# Side-chain swaps in a minibinder against triosephosphate isomerase

A phenylalanine ends the chain of triosephosphate isomerase from *Alkaliphilus oremlandii*, and its ring marked the site examined here, amid loops, helices and several acidic side chains. The binder was a 63-residue helical miniprotein. All structures and binding effects were computed, not measured, and may be mistaken.

Target sequence: MRKPIIAGNWKMNKVSKEALDLVNQIKDEVHKTEVEVVVCCPFTVLSQVQKALVGTNLKLGAQNMHWEEDGAYTGEISANMLKDIGVEYVILGHSERRQYFNETDETVNKKVKKAIKENLKPIVCIGESLEEREANQTFDVIKKQLLGAFEGVPAEAMDNVVLAYEPIWAIGTGKTASSEEAQTVIAYIRSLIEEKYGVDISEEVRIQYGGSVKASNATEIMNETDIDGALVGGASLKAEEFLGIINF

Starting binder: MTETELKRKVEKTKWMISRRRNLLAFPGLSPERRAEIERYLQESLEKLVEVQAEYEAVKAANS

Predicted complex (target, then binder):
């Protein structure tokens, strides 16, 4: 049985005081949980949040990373900068970055390889648009994104990889796939991992659902065999709601 | 379903049963939350009977 992983993607929210207030409301409630819990914060608050998490079971993530070691990349944040803070997870290939910031399967691949090399744990996002789903292209799109993101990534590197299935039409809209629809696509993703890396790896890789997850639907989603957790957006910004998802 | 897929489903169902028992041990549960967890526990117990039987049948057919 894969250990469930619930990651809160704060996106572009929370200044320092708000970040610490939220973390202080949840960190002691995560102690001794059967569920791995990650908060993925804006760069500007990572150092302060890291200090607040010392001695707790709450894990820290970043929302992006550049693949270059250092240099003339004004505004970007390297893997080494994240490691220096104590960041453990990094969200890569999020749909908003693909949509608004020109991330491609190739750039995601470069970021995944760099994260693995530096012993960061990537949360790699894949998912189809509404147009692609309505055109019955979901599986083709998923396959392309997965194979692109992991091109040249060896089997032994997959130990630190988490995947997130994010149907773009369900992100931020209040709409979500049924648990059965999400299970169907996530089982397909697992079958692709098995084809590329073998059954031992496919049975261990955790795959999250990243659509609209709330305390009210988390149990139904988590009941599905192949769904190992959630990448939570807006509901992760409120302690009571996020704790309700963690306690699914 | 393949034998591997059914084994996965059996293991997940057992884990969810164990989790719901652990949640019921938490102090301070509201009556509404307790009833909700008890309903999920009962559903999982029923599911385990079905999925375990299906797994044993497929396992026997593959031997």
């Amino acid at each position: 049985m894969r250990k469930p992983i619930i990651a809160g993607n704060w996106k572009m929210n929370k200044v320092s005081k708000e970040a610490l207030d939220l973390v202080n409301q949840i960190k002691d409630e995560v102690h001794k949980t059967e569920v791995e819990v990650v908060v993925c914060c804006p760069f500007t608050v990572l150092s302060q949040v890291q200090k607040a998490l010392v001695g707790t079971n709450l894990k820290l993530g970043a929302q992006n990373m550049h693949w270059e070691e250092d240099g003339a990349y004004t505004g970007e944040i390297s893997a080494n900068m994240l490691k220096d803070i104590g960041v453990e997870y990094v969200i890569l290939g999020h749909s908003e970055r693909r949509q608004y910031f020109n991330e491609t399967d190739e750039t995601v691949n470069k970021k995944v390889k760099k994260a693995i090399k530096e012993n960061l744990k990537p949360i790699v996002c894949i998912g189809e648009s509404l147009e692609e789903r309505e055109a019955n292209q979901t599986f083709d799109v998923i396959k392309k994104q997965l194979l692109g993101a992991f091109e040249g990534v060896p089997a032994e590197a997959m130990d630190n990889v988490v995947l997130a299935y994010e149907p773009i039409w369900a992100i931020g809209t209040g709409k979500t796939a049924s648990s059965e629809e999400a299970q169907t696509v996530i089982a397909y993703i697992r079958s692709l991992i098995e084809e590329k890396y073998g059954v031992d790896i496919s049975e261990e890789v955790r795959i999250q659902y990243g659509g609209s997850v709330k305390a009210s639907n988390a149990t139904e989603i988590m009941n599905e065999t192949d769904i190992d957790g959630a990448l939570v957006g807006g509901a992760s910004l409120k302690a009571e709601e996020f704790l309700g998802i963690i306690n699914f | 379903m393949t034998e591997t897929e059914l084994k996965r489903k059996v293991e997940k169902t057992k884990w969810m049963i164990s989790r719901r028992r652990n949640l019921l041990a938490f102090p301070g549960l509201s009556p509404e939350r307790r009833a909700e967890i008890e309903r999920y526990l009962q559903e999982s117990l029923e599911k385990l009977v079905e999925v375990q039987a299906e797994y044993e049948a497929v396992k026997a057919a593959n031997s």

Each design was built on and compared with the baseline, the best binder up to that point. Residues belong to the binder unless labelled as the target's.

## 1. R8Q and K12Y

Two first-helix residues were swapped. Arg8 had formed salt bridges with target Glu203 and Asp226, while Lys12 had hydrogen-bonded to the backbone of target Met222, Glu224 and Ile227. Computed binding went down sharply. The binder could not be placed reliably, perhaps because both sets of polar contacts were disturbed.

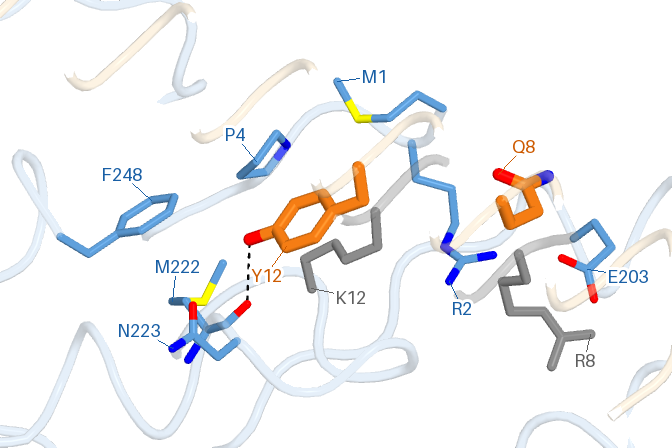
R8Q and K12Y (old side chains gray, new orange) are shown with target residues (blue) including Met1, Glu203 and Met222. In every panel, a dashed line is a polar contact in that particular model; the discussion ignores those that don't recur across predictions.

## 2. F26Q

Glutamine replaced Phe26, a loop residue without lasting target contact. The predicted effect was positive, and this design became the baseline. Gln26 made no consistent contact either, leaving the gain unexplained.

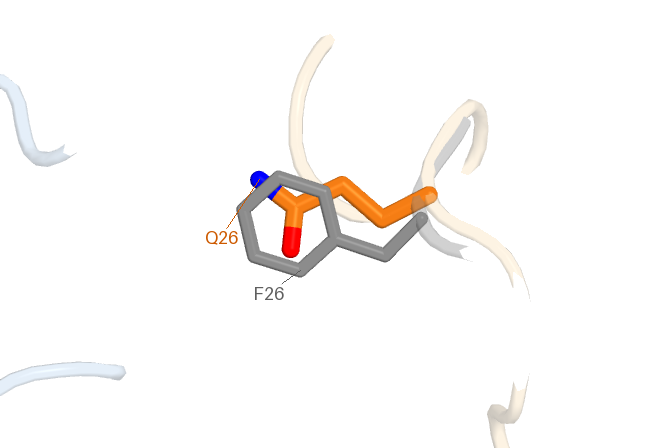
F26Q is shown with no target residue near enough to draw.

## 3. E11M and W15N

Before these swaps, Glu11 grazed target Met1, and Trp15 lay against target Met1, Pro4, Glu34 and Phe248. The calculation strongly disfavored the pair. Met11 found no stable partner, and Asn15 reached only target Met1. Lost nonpolar packing may have contributed, although neither swap was tested alone.

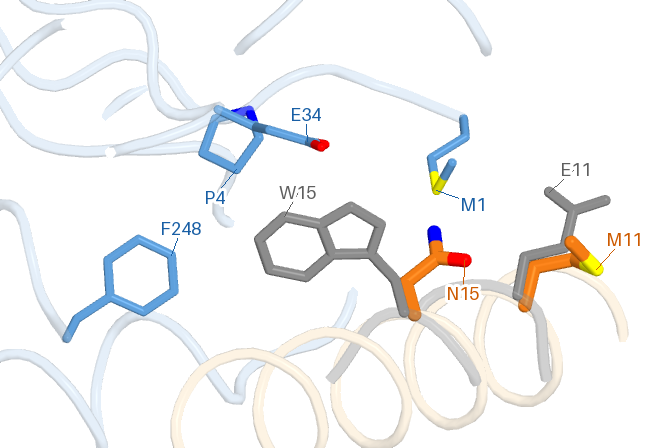
E11M and W15N appear with target Met1, Pro4, Glu34 and Phe248.

## 4. M16W and R19Y

Aromatic residues replaced Met16, which had touched target Asn223 and Phe248, and Arg19, which had linked target Glu34 to the target's C-terminus. The pair was expected to reduce affinity greatly. No dependable binding position emerged, possibly because two bulky rings crowded this surface.

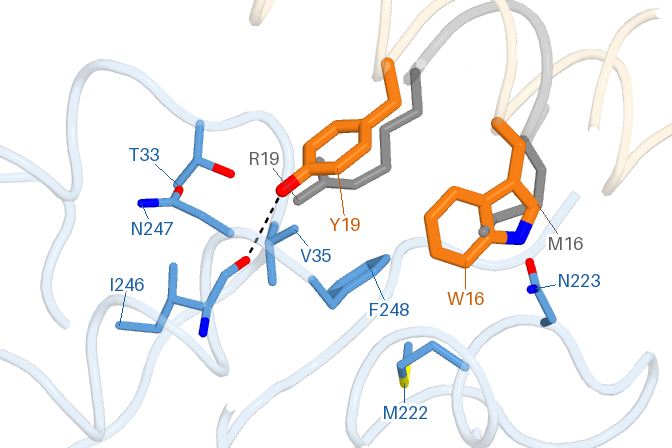
M16W and R19Y appear with target Asn223, Ile246 and Phe248.

## 5. R19K

Lysine replaced Arg19, which had a salt bridge to target Glu34 and hydrogen bonds to the backbone of target Ile246 and Phe248. Computed binding went down. Lys19 kept only the packing against target Phe248, suggesting that positive charge could not substitute for well-placed hydrogen bonding.

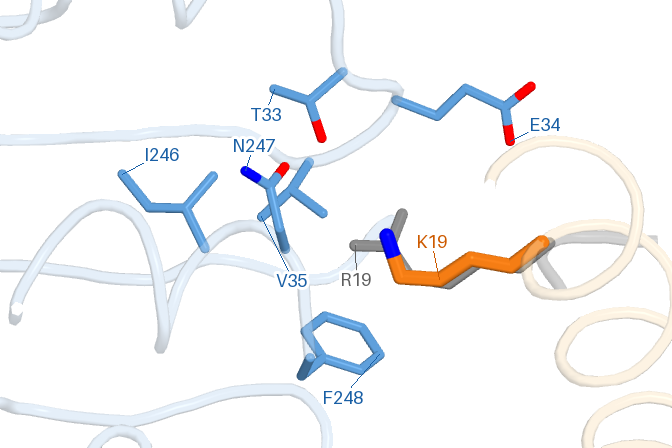
R19K is shown with target Glu34, Ile246 and Phe248.

## 6. T4L and R19H

This design swapped Thr4, which had only brushed target Glu203, and Arg19, the partner of target Glu34, Ile246 and Phe248. It was expected to enhance affinity, and both swaps were carried forward.

Leu4 rested against target Glu203. His19 gave up the salt bridge but lay against target Asn247 and Phe248, hydrogen-bonding to the latter's backbone. Nearby, Asn22 reached the backbone of target Lys32, and Leu23 met target Asn247. A closer fit at either end of the helix could explain the gain.

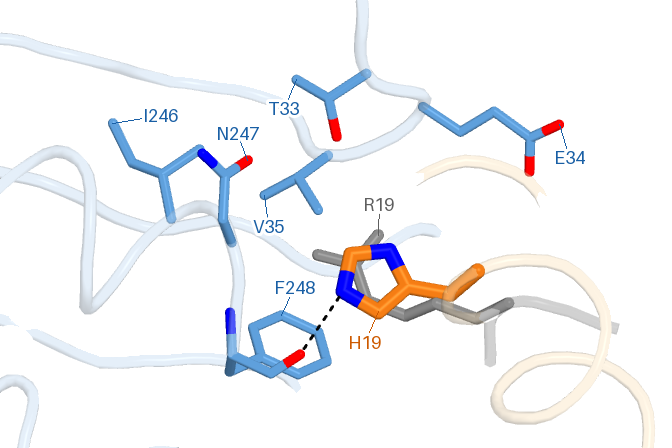
R19H is shown with target Glu34, Asn247 and Phe248.

## 7. S44Q

Ser44, a second-helix residue with no regular target partner, became glutamine. Computed binding was essentially unchanged, and the baseline stayed. Gln44 hydrogen-bonded to target Asn223, but such a bond may merely replace one with water.

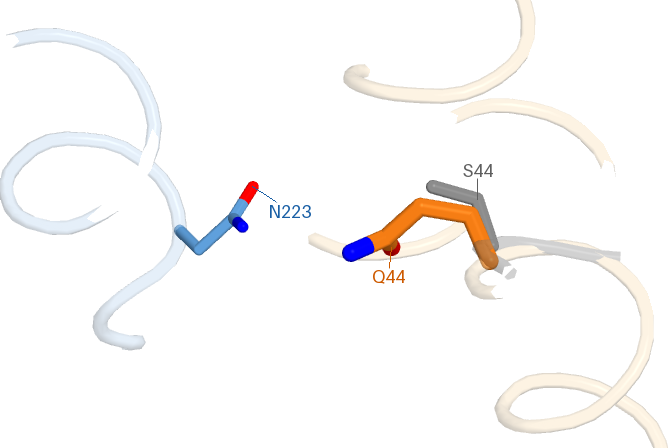
S44Q appears beside target Asn223.

## 8. E11I and K12W

Hydrophobic residues replaced Glu11, at the fringe of target Met1, and Lys12, which had bonded to three target backbone positions. The predicted effect was negative. Ile11 touched target Met1, and Trp12 covered target Met1, Pro4, Met222 and Phe248, but retained only the hydrogen bond to target Met222. The added packing apparently did not repay the loss of lysine.

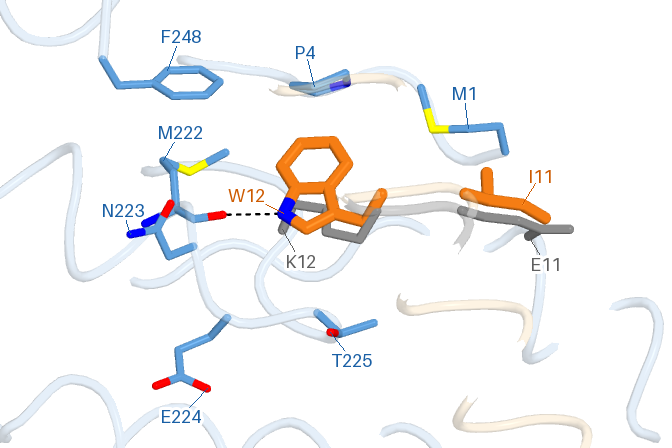
E11I and K12W appear with target Met1, Pro4, Met222 and Phe248.

## 9. W15L and M16L

Leucines replaced Trp15, then against target Met1, Pro4, Val35 and Phe248, and Met16, against target Asn223 and Phe248. The calculation favored this design, which became the baseline.

Leu15 touched only target Met1 and Pro4, while Leu16 kept methionine's partners. Arg8 gained a salt bridge to target Glu194, though it also approached the like-charged target Arg190. Compact, helix-favoring leucines may have seated the helix better, but their separate contributions were unresolved.

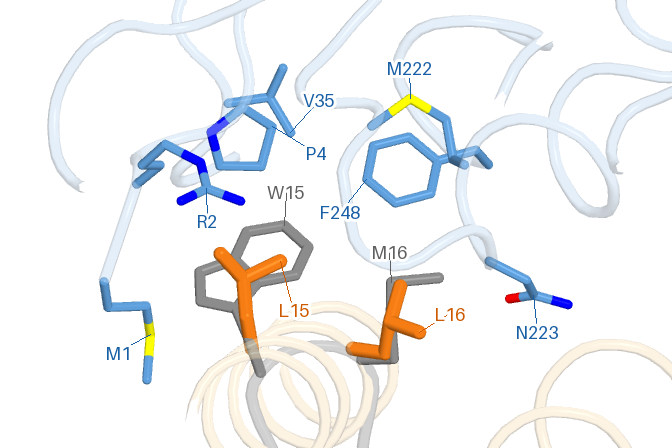
W15L and M16L appear with target Met1, Pro4, Asn223 and Phe248.

## 10. L16M

Leu16, which lay against target Asn223 and Phe248, was returned to methionine. The predicted effect was neutral, and leucine stayed. Met16 kept both contacts and added target Met222. Either side chain seemed adequate, pointing to W15L as the likelier source of the preceding gain.

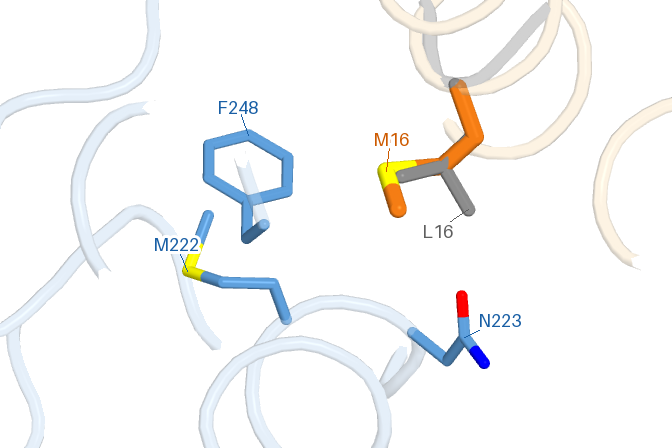
L16M is shown with target Met222, Asn223 and Phe248.

## 11. L16M and R20Y

The same methionine swap was paired with tyrosine in place of Arg20, which had hydrogen-bonded to target Asn223. Computed binding went down. Tyr20 preserved that bond and added packing against target Thr219. Because L16M alone was neutral, tyrosine was the probable cause, though its contacts did not reveal why.

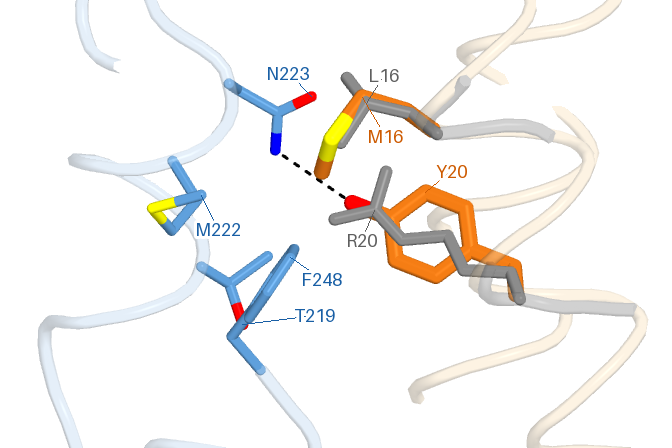
L16M and R20Y appear with target Thr219, Met222, Asn223 and Phe248.

## 12. K9M and E50K

These swaps changed Lys9, which leaned on target Thr225, and Glu50, which had no persistent target contact. The calculation showed no clear preference, so the baseline was retained. Met9 still met target Thr225 and Lys50 remained unengaged, while His19 and Asn22 picked up contacts with target Glu34.

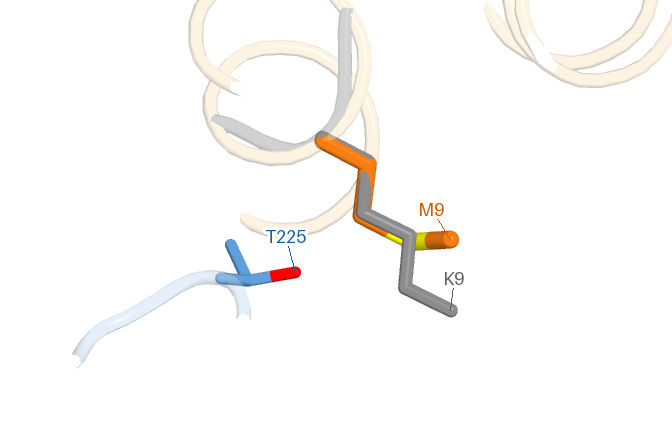
K9M appears beside target Thr225.

## 13. K9M

Here Lys9, the neighbor of target Thr225, was swapped alone. The change was expected to reduce affinity. Met9 scarcely reached target Thr225, and Lys12 lost its contact there too. E50K may have compensated in the previous design, perhaps by restoring positive charge opposite an acidic site.

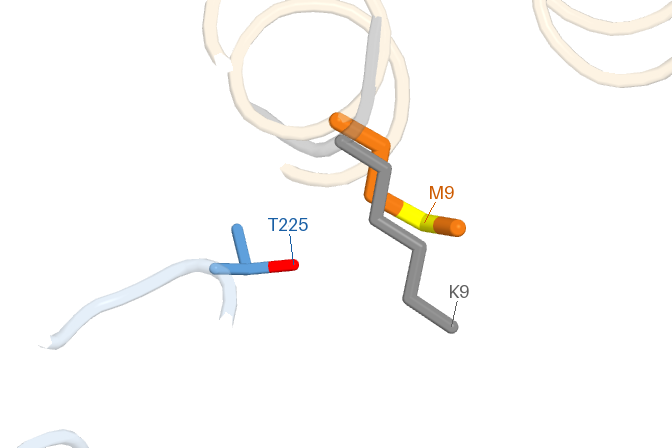
The single swap K9M is shown with target Thr225.

## 14. E11K

This swap reversed the charge of Glu11, which had skimmed target Met1. Computed binding held about level, and the swap was not adopted. Lys11 was equally peripheral, which probably explained the tolerance, although Leu4 and Arg8 each lost an acidic partner.

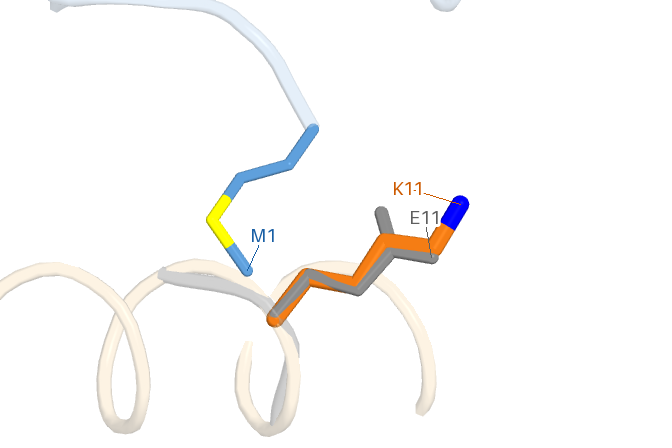
E11K appears beside target Met1.

## 15. L4N

Asparagine replaced Leu4, which had nestled against target Val199 and Glu203. The swap was disfavored by the calculation. Asn4 held neither contact, suggesting that this spot suited a nonpolar side chain long enough to reach the valine and the glutamate's carbon chain.

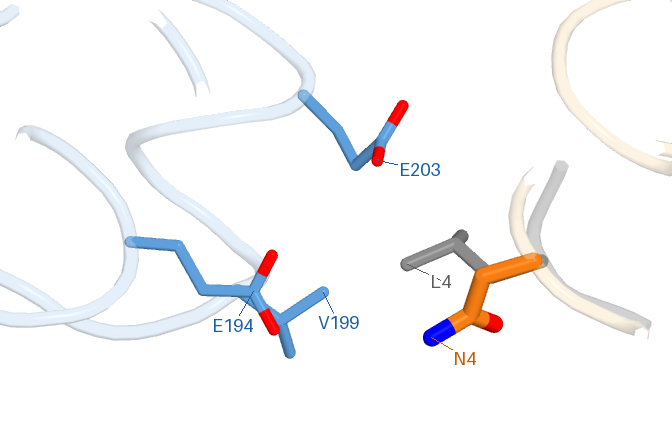
L4N is shown with target Glu194, Val199 and Glu203.

## 16. L15E and N22M

Before these swaps, Leu15 covered target Met1 and Pro4, and Asn22 hydrogen-bonded to the backbone of target Lys32. The predicted effect was negative. Glu15 kept leucine's neighbors, while Met22 traded the hydrogen bond for packing against target Thr33 and Glu34. Either the charge on a nonpolar patch or the missing bond could have been responsible.

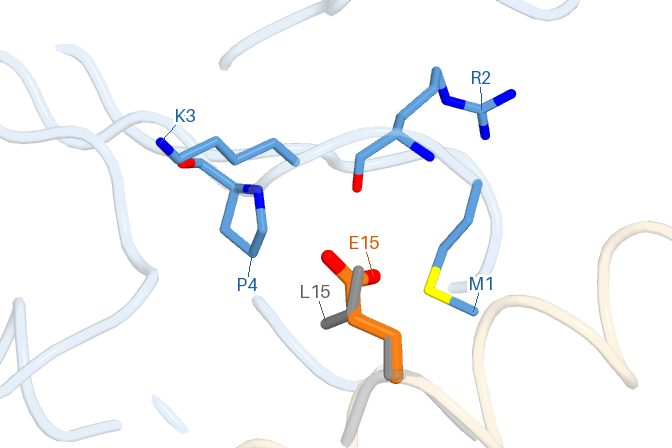
L15E is shown with target Met1, Arg2, Lys3 and Pro4.

## 17. H19R and R20Q

His19, which sat against target Asn247 and Phe248, reverted to arginine, and Arg20, bonded to target Asn223, became glutamine. Computed binding went down steeply. Arg19 recovered its salt bridge to target Glu34, but Gln20 disengaged, Leu16 lost target Phe248, and Leu23 lost target Asn247. Looser packing around the target's C-terminus may have outweighed the restored bridge.

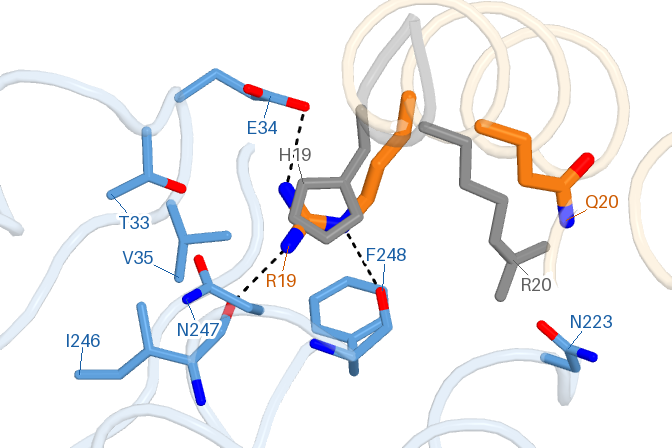
H19R and R20Q appear with target Glu34, Asn223, Asn247 and Phe248.

## 18. R20S

Serine replaced Arg20, the hydrogen-bond partner of target Asn223. Little change in affinity was expected, and the baseline stood. Ser20 made no lasting contact, so that bond appeared dispensable. This cast suspicion on H19R in the previous design, without excluding a cost specific to glutamine.

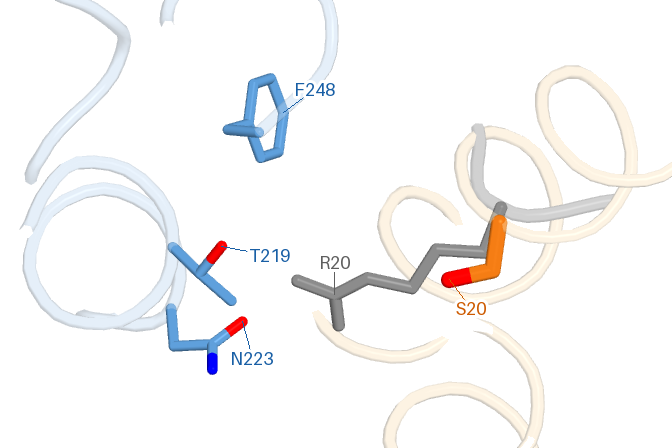
R20S is shown with target Thr219, Asn223 and Phe248.

## 19. K9Q and K12Y

Both swapped lysines had touched target Thr225, and Lys12 had also bonded to the backbone of target Met222, Glu224 and Ile227. The calculation heavily disfavored the pair. Gln9 kept its contact, and Tyr12 spread along target residues 222–225 but lost the bond to target Glu224. Tyrosine probably could not match lysine's ammonium group, which can donate hydrogen bonds to three carbonyls, although K9Q may have contributed.

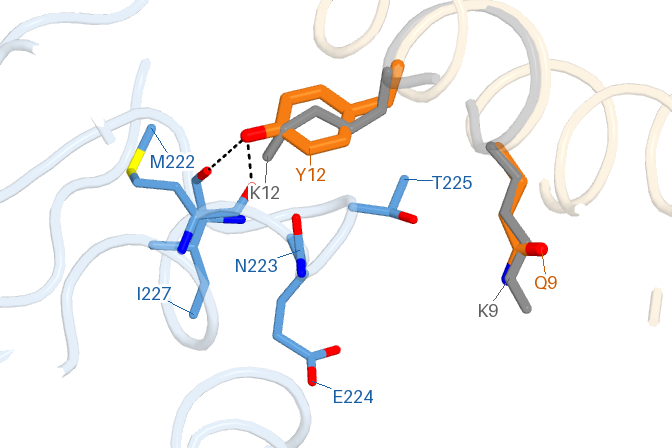
K9Q and K12Y appear with target Met222, Glu224, Thr225 and Ile227.

## The resulting binder and the target's preferences

Design 9 was the best overall, with computed binding far above that of the start and a confidently modelled interface. It carried T4L, W15L, M16L, R19H and F26Q.

Final binder: MTELELKRKVEKTKLLISHRRNLLAQPGLSPERRAEIERYLQESLEKLVEVQAEYEAVKAANS

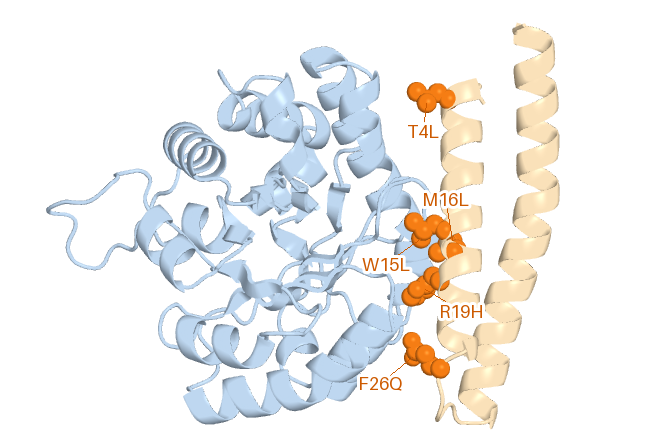
The final complex is shown with the target pale blue, the binder pale orange and the side chains that differ from the start as orange spheres.

The predictions favored an interface carried by the binder's first helix. Its polar anchors were Arg8, paired with target Glu194 and Glu203, and Lys12, bonded to the backbone of target Met222, Glu224 and Ile227, with Lys9 alongside at target Thr225. Medium-sized nonpolar residues suited the packing sites: Leu4 at target Val199, Leu15 at target Met1 and Pro4, and leucine or methionine at position 16. Histidine at 19 fitted against target Asn247 and Phe248, and glutamine was preferred to phenylalanine at 26. Positions 11, 20 and 44 each tolerated a polar swap.

The predictions argued against asparagine at 4, methionine alone at 9, lysine at 19 and tyrosine at 20. On the evidence of paired swaps only, they also disfavored aromatic residues at 12, polar residues at 15, and tryptophan at 16 combined with tyrosine at 19. Compact packing and well-placed bonds to the target's backbone appeared to matter more than simply adding contacts.